Designing a minibinder against phosphopantetheine adenylyltransferase

The target, phosphopantetheine adenylyltransferase from Bacteroidota: MLPSAVFPGSFDPITIGHHDIIIRGLNLFETIIIALGSNADKKSFFNIDARFRMISQLYEKQPRIRVEIYDGLTVDFCRSKGVRFLLRGLRTSADFEFERVIAHANRKLYPDIETVFLLTAPEHSFISSSLLKEILSYGGDVSSFLPPDLNLAAFIPHH

The starting design, a 75-residue minibinder: MSFYRRFINVSAEDAPDFIEDNFDEIERLLERAGGPRKEKAKERLQKMRDDDDFGDEENSQEVIKFLLELLEENQ

Folding the sequences together gives this model.
């Protein structure tokens, strides 16, 4: 029986890079909980409701993928769900060095947690939510960087 | 627990946005910091503001790593 994992992030917006990691993660985990952090101090491009609905619509026919909003520490959320695995994507060696430090801190707080890394596909290594937001801010087309069938037009906050 | 515990939730790709959203608090923490890496962290932070370019993932990641190490030492 495969365990569950939490894939935390802002997903502002979710990208094809995130999507690829999530789908490949279903080979390792029975259920993946996409966990949207709600930080009151963060200025998001898409509000939390928009991000929640994007991800919910994208995976509505995949019962092994769920999306939830949380606040507070990611490891406290994991503990509350009885989940002992965090899933992360790595684009570069710099990502690994950063994420390793985070993983050590998380383990000090929740000793049963394990962080599992999947390498981002080479063709996605330059893709980030920040890149998409910058392109959108100039009115550019981001469709090739999104999960298939995701249409951002209904969610664009600056109409 | 305070603002510092929020560093633990930051992903590598979100590091730039986190720095931008919390710039004043991070700058204040760096001013209080000691140690040999403080000035490098301040330079990285200043460059992001000077260039209005918070998309520099490596610089933002290094600032957050320094702050995590600093806060771990003070526990």
């Amino acid at each position: 029986m495969l365990p569950s994992a939490v894939f935390p992030g802002s997903f502002d917006p979710i990208t094809i890079g995130h999507h690829d990691i999530i789908i490949r993660g279903l080979n390792l985990f029975e259920t993946i909980i996409i966990a949207l952090g709600s930080n009151a101090d963060k200025k998001s491009f898409f509000n939390i409701d928009a991000r929640f609905r994007m991800i919910s619509q994208l995976y509505e026919k995949q019962p092994r993928i769920r999306v939830e909003i949380y606040d507070g520490l990611t490891v406290d959320f994991c503990r509350s769900k009885g989940v002992r695995f965090l899933l992360r994507g790595l684009r570069t060696s710099a990502d690994f060095e950063f994420e390793r430090v985070i993983a050590h801190a998380n383990r000090k707080l929740y000793p049963d947690i394990e962080t599992v890394f999947l390498l981002t596909a080479p063709e996605h290594s330059f893709i980030s939510s920040s890149l998409l937001k910058e392109i959108l801010s100039y009115g550019g087309d981001v469709s090739s960087f999104l999960p298939p069938d995701l249409n951002l037009a209904a969610f664009i906050p600056h109409h | 627990m305070s603002f510092y515990r929020r560093f633990i939730n930051v992903s590598a790709e979100d590091a730039p946005d986190f720095i931008e959203d919390n710039f004043d608090e991070i700058e204040r923490l760096l001013e209080r910091a000691g140690g040999p890496r403080k000035e490098k962290a301040k330079e990285r932070l200043q460059k992001m503001r000077d260039d209005d370019d918070f998309g520099d993932e490596e610089n933002s990641q290094e600032v957050i790593k320094f702050l995590l190490e600093l806060l771990e030492e003070n526990q």

The target's site includes a helical surface bearing Phe98, Val101, Ala105 and Leu109, a loop around Leu73, and a polar region with His18, Lys43, Arg91 and Asp95. All structures and binding effects here are computed, and none is measured. Each variant is made from the running best and compared with it. Swaps always name binder residues.

What does Arg5Leu + Asn9Tyr + Glu13Gln do to the starting design? In the binder's first helix, Arg5 and Asn9 lie against target Leu73, and Asn9 hydrogen-bonds to target Gly72 and Thr74. Glu13, in the second helix, hydrogen-bonds to target His18.

Result: Predicted binding is much weaker, and the binder cannot be placed reliably. Tyrosine may be too bulky to reproduce asparagine's hydrogen bonds, but any of the swaps could be responsible.

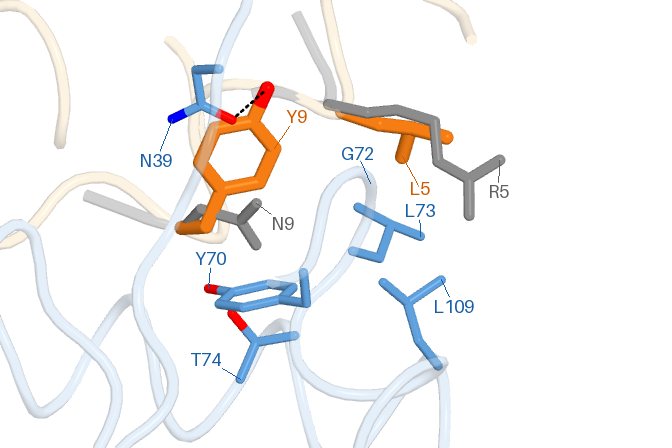
Asn9Tyr and Arg5Leu near target Gly72, Leu73 and Thr74, with old side chains gray, new ones orange and target residues blue. Here and below, any dashes link polar atoms that lie close in one sampled model; the discussion ignores those that don't recur across predictions.

How about Ala12Gln + Asp14Gln + Ile64Trp? In the second helix, Ala12 nestles against target Asp95, Phe98 and Glu99, while Asp14 hydrogen-bonds to target Ser10. Ile64, in the fourth helix, also meets target Phe98.

Result: This variant is predicted to bind far more weakly, with no trustworthy bound arrangement. Every swap adds bulk, so crowding is plausible, though its source is unresolved.

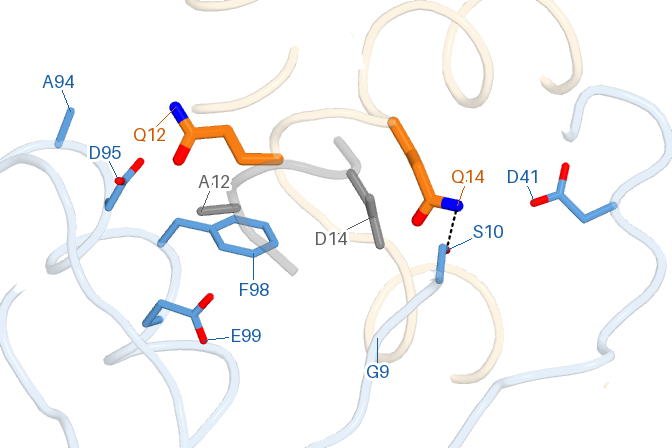
Ala12Gln and Asp14Gln with target Ser10, Asp95, Phe98 and Glu99.

What follows from Ser11Thr + Arg37Lys + Glu57Ser? Loop residue Ser11 grazes target Arg88, Phe98 and Glu99, and Arg37, in the third helix, has no lasting target contact. Glu57, in another loop, forms a salt bridge with target Arg91 but sits near the like-charged target Asp95.

Result: The variant is predicted to bind more tightly and becomes the running best. Thr11 rests against target Arg88, while Lys37 and Ser57 stay off the target. Binder Phe7 gains contact with target Phe98 as binder Gln61 and Lys65 lose it. Threonine's extra methyl or relief of repulsion could help, but neither is tested alone.

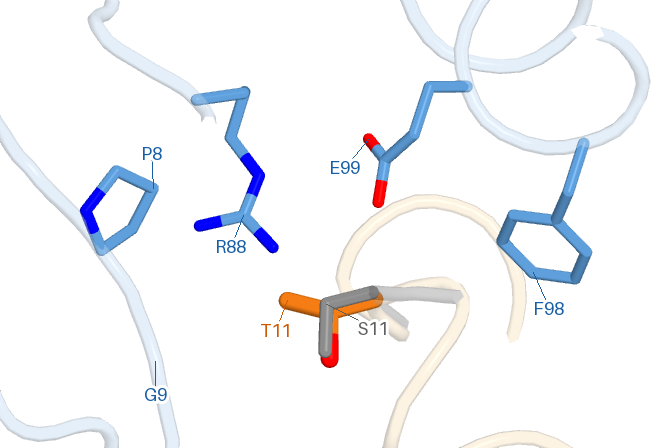
Ser11Thr beside target Arg88, Phe98 and Glu99.

What happens with Glu13Gln alone? Glu13 now hydrogen-bonds to target His18 and Ser129, including the serine's backbone, and lies against target Arg91 and Ser128.

Result: Predicted binding is much weaker. Gln13 keeps the other contacts but loses the bonds to target Ser129. The amide has a similar shape but no charge, and apparently gains nothing to replace those bonds.

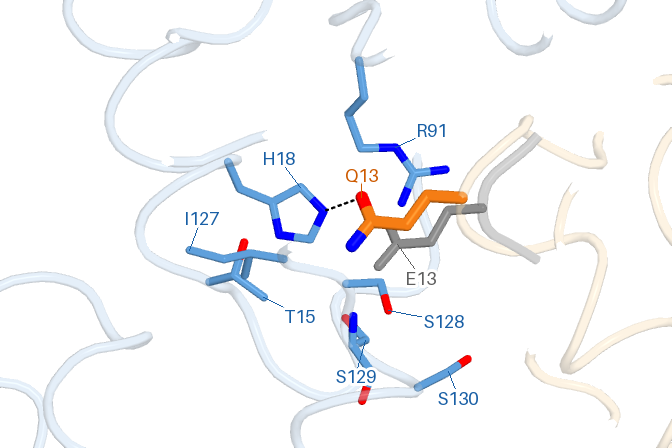
Glu13Gln among target His18, Arg91, Ser128 and Ser129.

Does Ser57Asp matter, when this loop serine makes no persistent contact with the target?

Result: Predicted binding is stronger, and this variant becomes the running best. Asp57 also stays off the target, but binder Asp56 gains a salt bridge with target Arg91, and binder Asp21 reaches target Lys42. The effect seems indirect, perhaps through the loop's shape or charge.

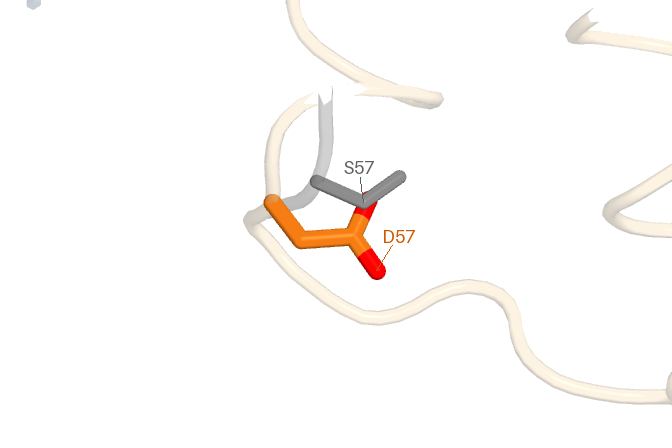
Ser57Asp, with no target residue close enough to draw.

What about Asp21Asn? This second-helix aspartate lies along target Asp41, Lys42 and Lys43, hydrogen-bonding to the backbone of the last.

Result: Predicted binding is about the same, so the swap is not kept. Asn21 retains only contact with target Lys43, suggesting that the charge and that hydrogen bond are dispensable here.

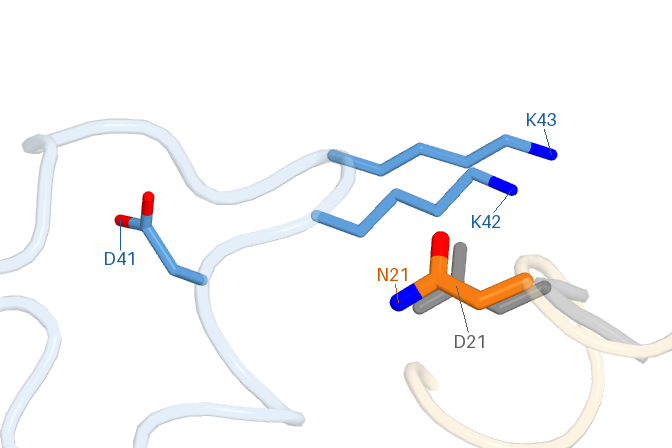
Asp21Asn beside target Asp41, Lys42 and Lys43.

How does Gln61His fare? Gln61, in the fourth helix, only brushes target Ala94.

Result: The variant is predicted to bind much more weakly. His61 and binder Lys65 meet target Phe98, but binder Phe7 loses it. Binder Asp56 loses its salt bridge, and binder Asp57 approaches the like-charged target Asp95. The new ring contact may come at the cost of a better overall fit.

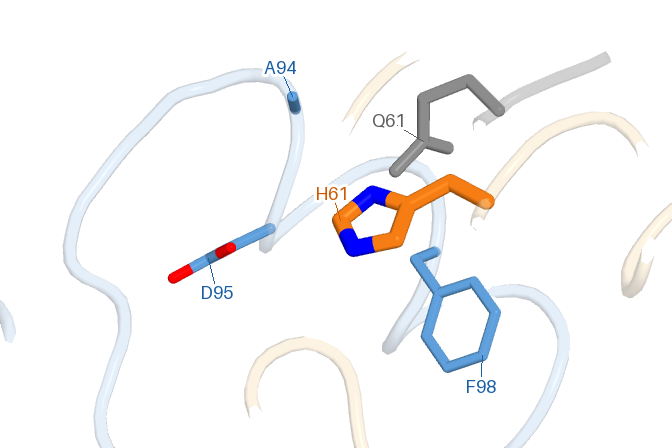
Gln61His near target Ala94, Asp95 and Phe98, with the old binder overlaid on the new pose.

One helical turn along, Lys65 has no regular partner on the target. What does Lys65Arg do?

Result: Predicted binding is far weaker. Arg65 reaches target Glu97 and Phe98, while binder Asp56 loses target Arg91 and binder Asp21 loses target Lys42. As at position 61, a new contact from this helix may pull the binder away from a more favorable position.

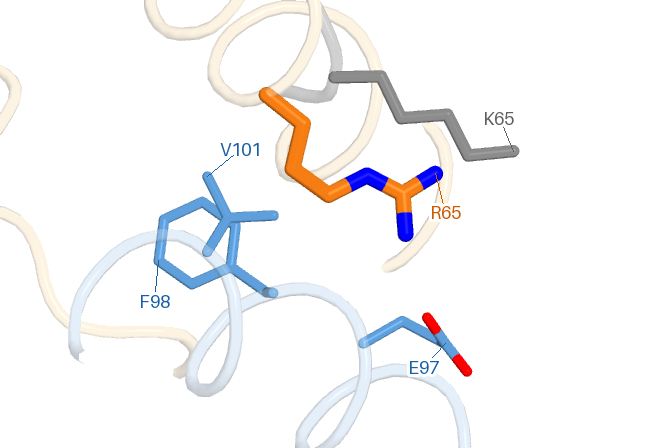
Lys65Arg near target Glu97, Phe98 and Val101, with the old binder overlaid on the new pose.

What comes of Asp21Thr + Leu68Asp + Glu72Ile? Asp21 lies along the target's Lys43 loop. In the fourth helix, Leu68 covers target Phe98 and Val101, and Glu72 also touches that valine.

Result: This combination is predicted to bind much more weakly. Thr21 only skims the target lysines. Asp68 and Ile72 both touch target Val101, but position 68 loses target Phe98. A charge on this hydrophobic patch is a likely cost, although the swaps cannot be separated.

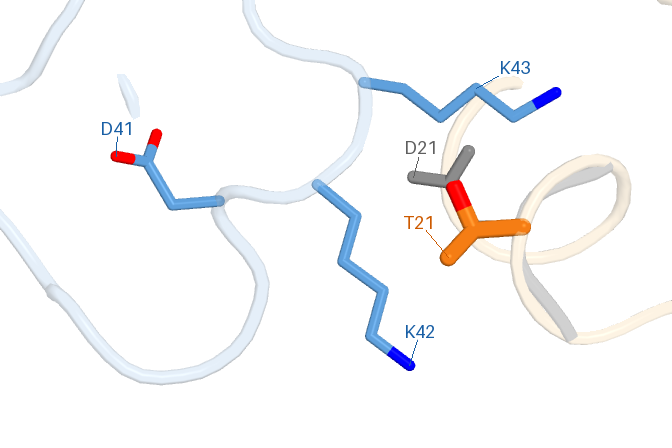
Asp21Thr beside target Asp41, Lys42 and Lys43.

What would Glu13Trp do, putting a large aromatic side chain where glutamate bonds to target His18 and Ser129?

Result: Predicted binding is essentially unchanged, and Glu13 stays. Trp13 lies against target Gly17, His18, Gly89, Arg91 and Thr120, and hydrogen-bonds to target Asp95 and the backbone of target Gly89. A negative charge is thus not essential. Tryptophan seems to offset the lost serine bonds with new contacts, which glutamine does not supply.

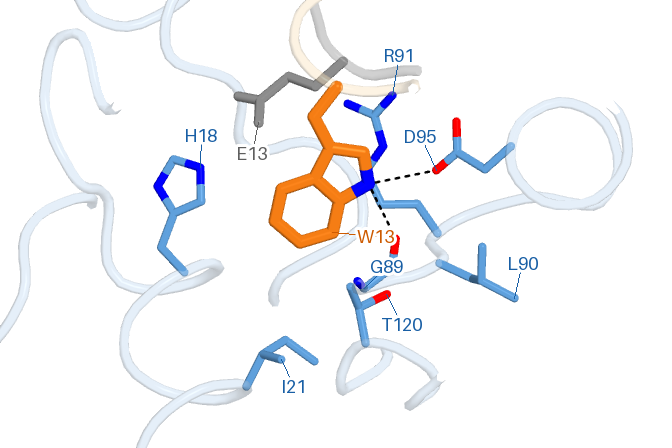
Glu13Trp among target His18, Gly89, Arg91, Asp95 and Thr120.

What is the effect of Ile8Val? This first-helix isoleucine sits against target Ala105 and Leu109.

Result: The variant is predicted to bind about as tightly and is not adopted. Val8 keeps both partners, so a slightly smaller branched hydrocarbon appears sufficient.

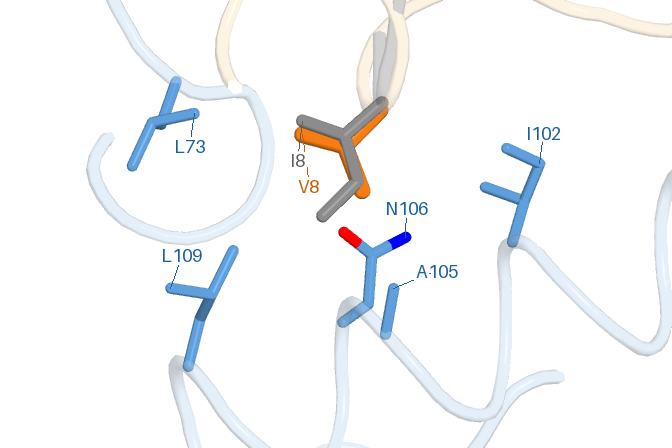
Ile8Val facing target Ala105 and Leu109.

And Arg5Gln, in the same helix, where arginine leans on target Leu73?

Result: Predicted binding is much weaker, and the complex has no dependable pose. Arginine's length or charge may matter, since the variant containing Leu5 also fares poorly, but the leucine contact alone does not explain so large a change.

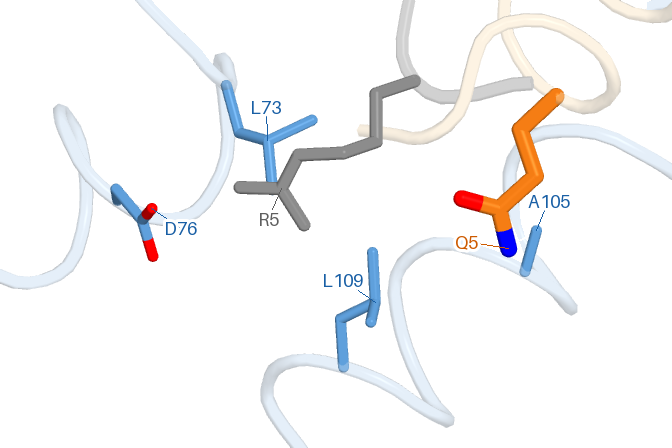
Arg5Gln near target Leu73 and Asp76, with the variant overlaid on the earlier design's pose.

How does Asp56Gln play out? This loop aspartate forms the salt bridge with target Arg91.

Result: The variant is predicted to bind far more weakly. Gln56 makes no sustained target contact, and binder Asp21 slips off target Lys42. A neutral amide cannot replace the ion pair, which supports the idea that Ser57Asp helps through its neighbor.

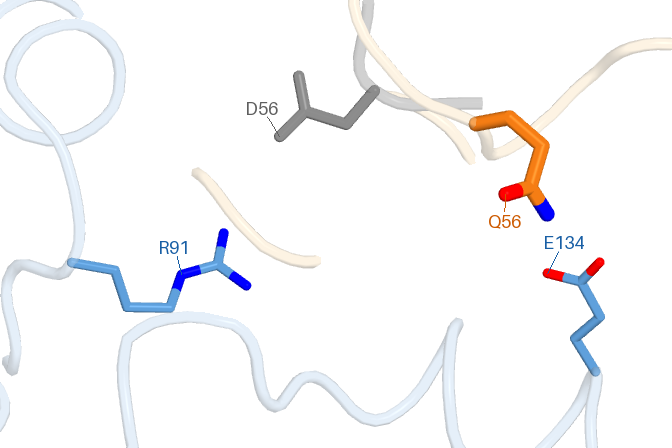
Asp56Gln near target Arg91 and Glu134.

What about Ala12Arg? Ala12 fits against target Asp95, Phe98 and Glu99, and its backbone hydrogen-bonds to that glutamate.

Result: Predicted binding is weaker. Arg12 touches target Asp95 and Phe98 but loses target Glu99, forming no salt bridge with either acid. Binder Glu13 gains bonds to target Ser130, yet binder Met1, Ile8 and Val10 each lose a contact. Space probably matters more than complementary charge here, which would also fit the earlier variant containing Gln12.

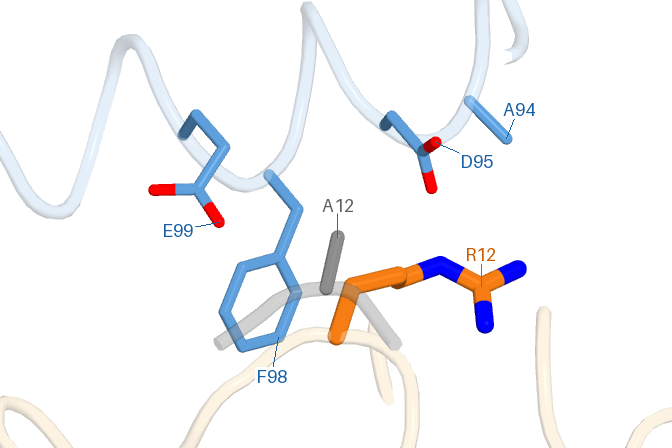
Ala12Arg beside target Asp95, Phe98 and Glu99.

What happens with Phe7Ile + Gly55Ser + Leu68Lys? Phe7, in the first helix, and Leu68 both contact target Phe98, and Leu68 also meets target Val101. Loop residue Gly55 has no stable target contact.

Result: Predicted binding is much weaker, and the binder shifts. Ile7 and Ser55 are off the target, and Lys68 keeps only target Phe98. Binder Ile8 and Asn9 lose packing contacts, although new polar contacts form elsewhere. Poorer hydrophobic coverage is a plausible cause, but no swap is isolated.

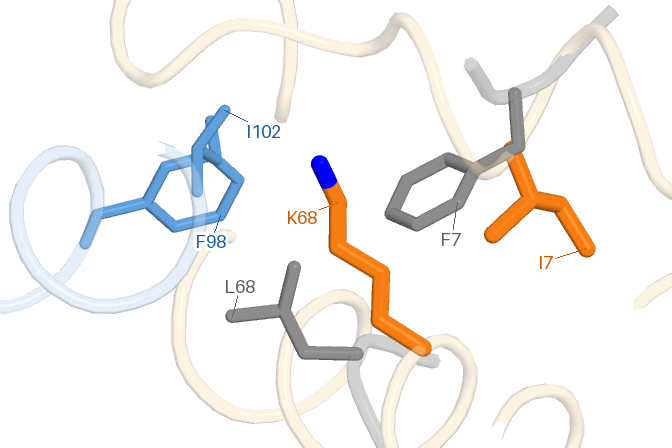
Leu68Lys and Phe7Ile near target Phe98 and Ile102, with the old binder overlaid on the new pose.

How about Met1Ser + Ala15Met + Gln75Tyr? At the binder's ends, Met1 touches target Gly72 and Leu73, and Gln75 touches target Ala105 and Lys108. Ala15, in the second helix, meets target Phe98.

Result: The variant is predicted to bind more weakly. Ser1 leaves the target, Met15 keeps its partner, and Tyr75 meets target Leu109 while its backbone bonds to target Lys108. Binder Ile8 and Val10 lose hydrophobic contacts, and binder Asp56 loses its salt bridge. These losses may outweigh the gains, whichever swap causes them.

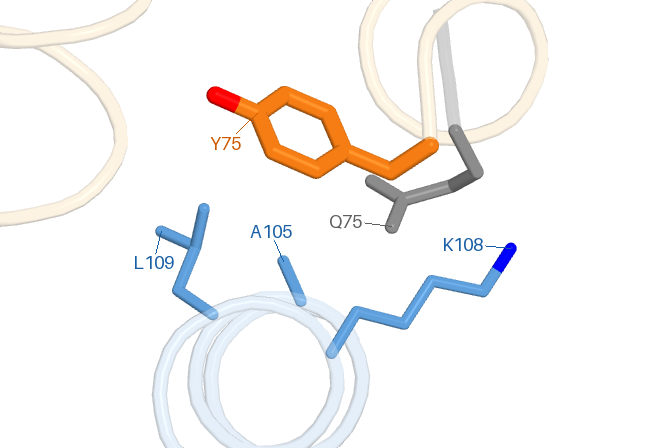
Gln75Tyr near target Ala105, Lys108 and Leu109.

What does Gln75Met do on its own, where the terminal glutamine rests against target Ala105 and Lys108?

Result: Predicted binding hardly changes, so Gln75 remains. Met75 keeps both contacts, though binder Asp21 loses target Lys42. A flexible chain of similar length seems to serve, polar or not.

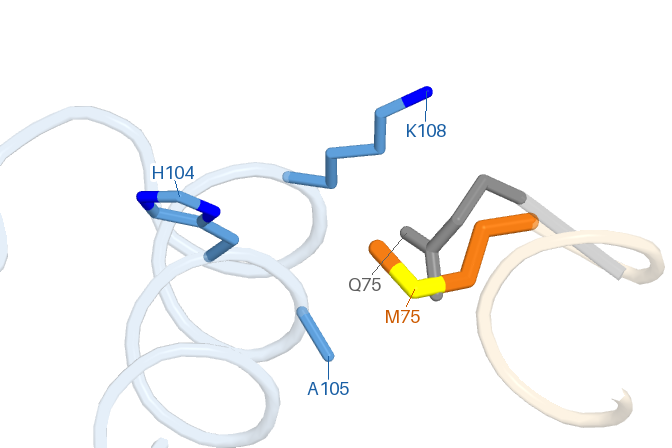
Gln75Met near target His104, Ala105 and Lys108.

What follows from Ile8His + Asp21Gly + Leu68Ile? Ile8 meets target Ala105 and Leu109, Asp21 lines the target's Lys43 loop, and Leu68 spans target Phe98 and Val101.

Result: This variant is predicted to bind much more weakly. His8 keeps its partners, Gly21 scarcely reaches the target, and Ile68 loses target Phe98. Binder Asp56 also loses its salt bridge. A polar ring on a hydrophobic surface, a helix loosened by glycine and a differently branched side chain could each contribute.

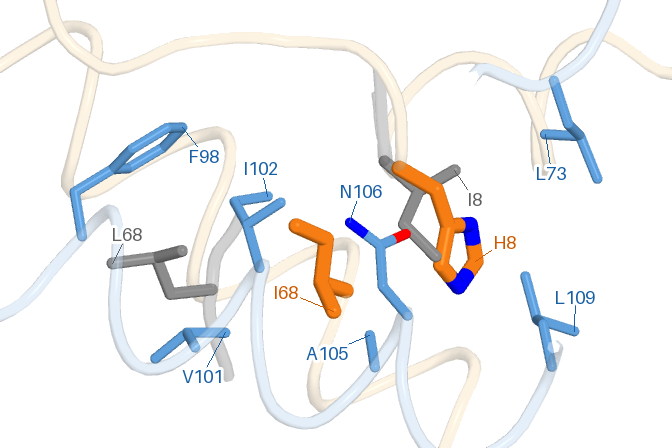
Ile8His and Leu68Ile against target Phe98, Val101, Ala105 and Leu109.

The best design overall carries Ser11Thr + Arg37Lys + Glu57Asp, the last reached by way of serine. It is predicted to bind much more tightly than the start, with a confidently modelled interface.

The final sequence: MSFYRRFINVTAEDAPDFIEDNFDEIERLLERAGGPKKEKAKERLQKMRDDDDFGDDENSQEVIKFLLELLEENQ

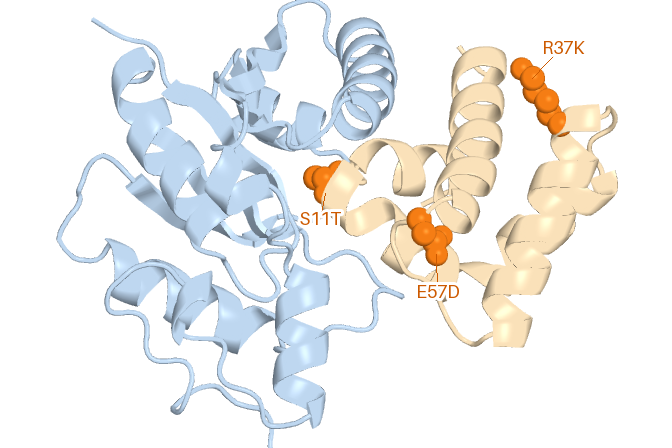
The final complex, with the target pale blue, the binder pale orange and side chains that differ from the start shown as orange spheres.

The predictions favor a binder that covers the target's hydrophobic surface. Binder Phe7, Val10, Ala12, Ala15, Ile64 and Leu68 gather around target Phe98, while isoleucine or valine at binder position 8 meets target Ala105 and Leu109. Position 12 does best small. Every variant replacing Leu68 has weaker predicted binding, though each includes other swaps. At target Leu73, the predictions favor binder Arg5, with binder Asn9 hydrogen-bonding alongside.

On the polar side, they favor binder Asp56 paired with target Arg91, and aspartate over serine next door at 57. Binder position 13 suits either glutamate, bonding to target His18 and Ser129, or tryptophan with its own set of contacts. Asparagine is tolerated at binder position 21 and methionine at 75. The swaps to avoid, according to the predictions, are glutamine at binder positions 5, 13 or 56, arginine at 12 or 65, and histidine at 61, where extra contact with target Phe98 comes with losses elsewhere.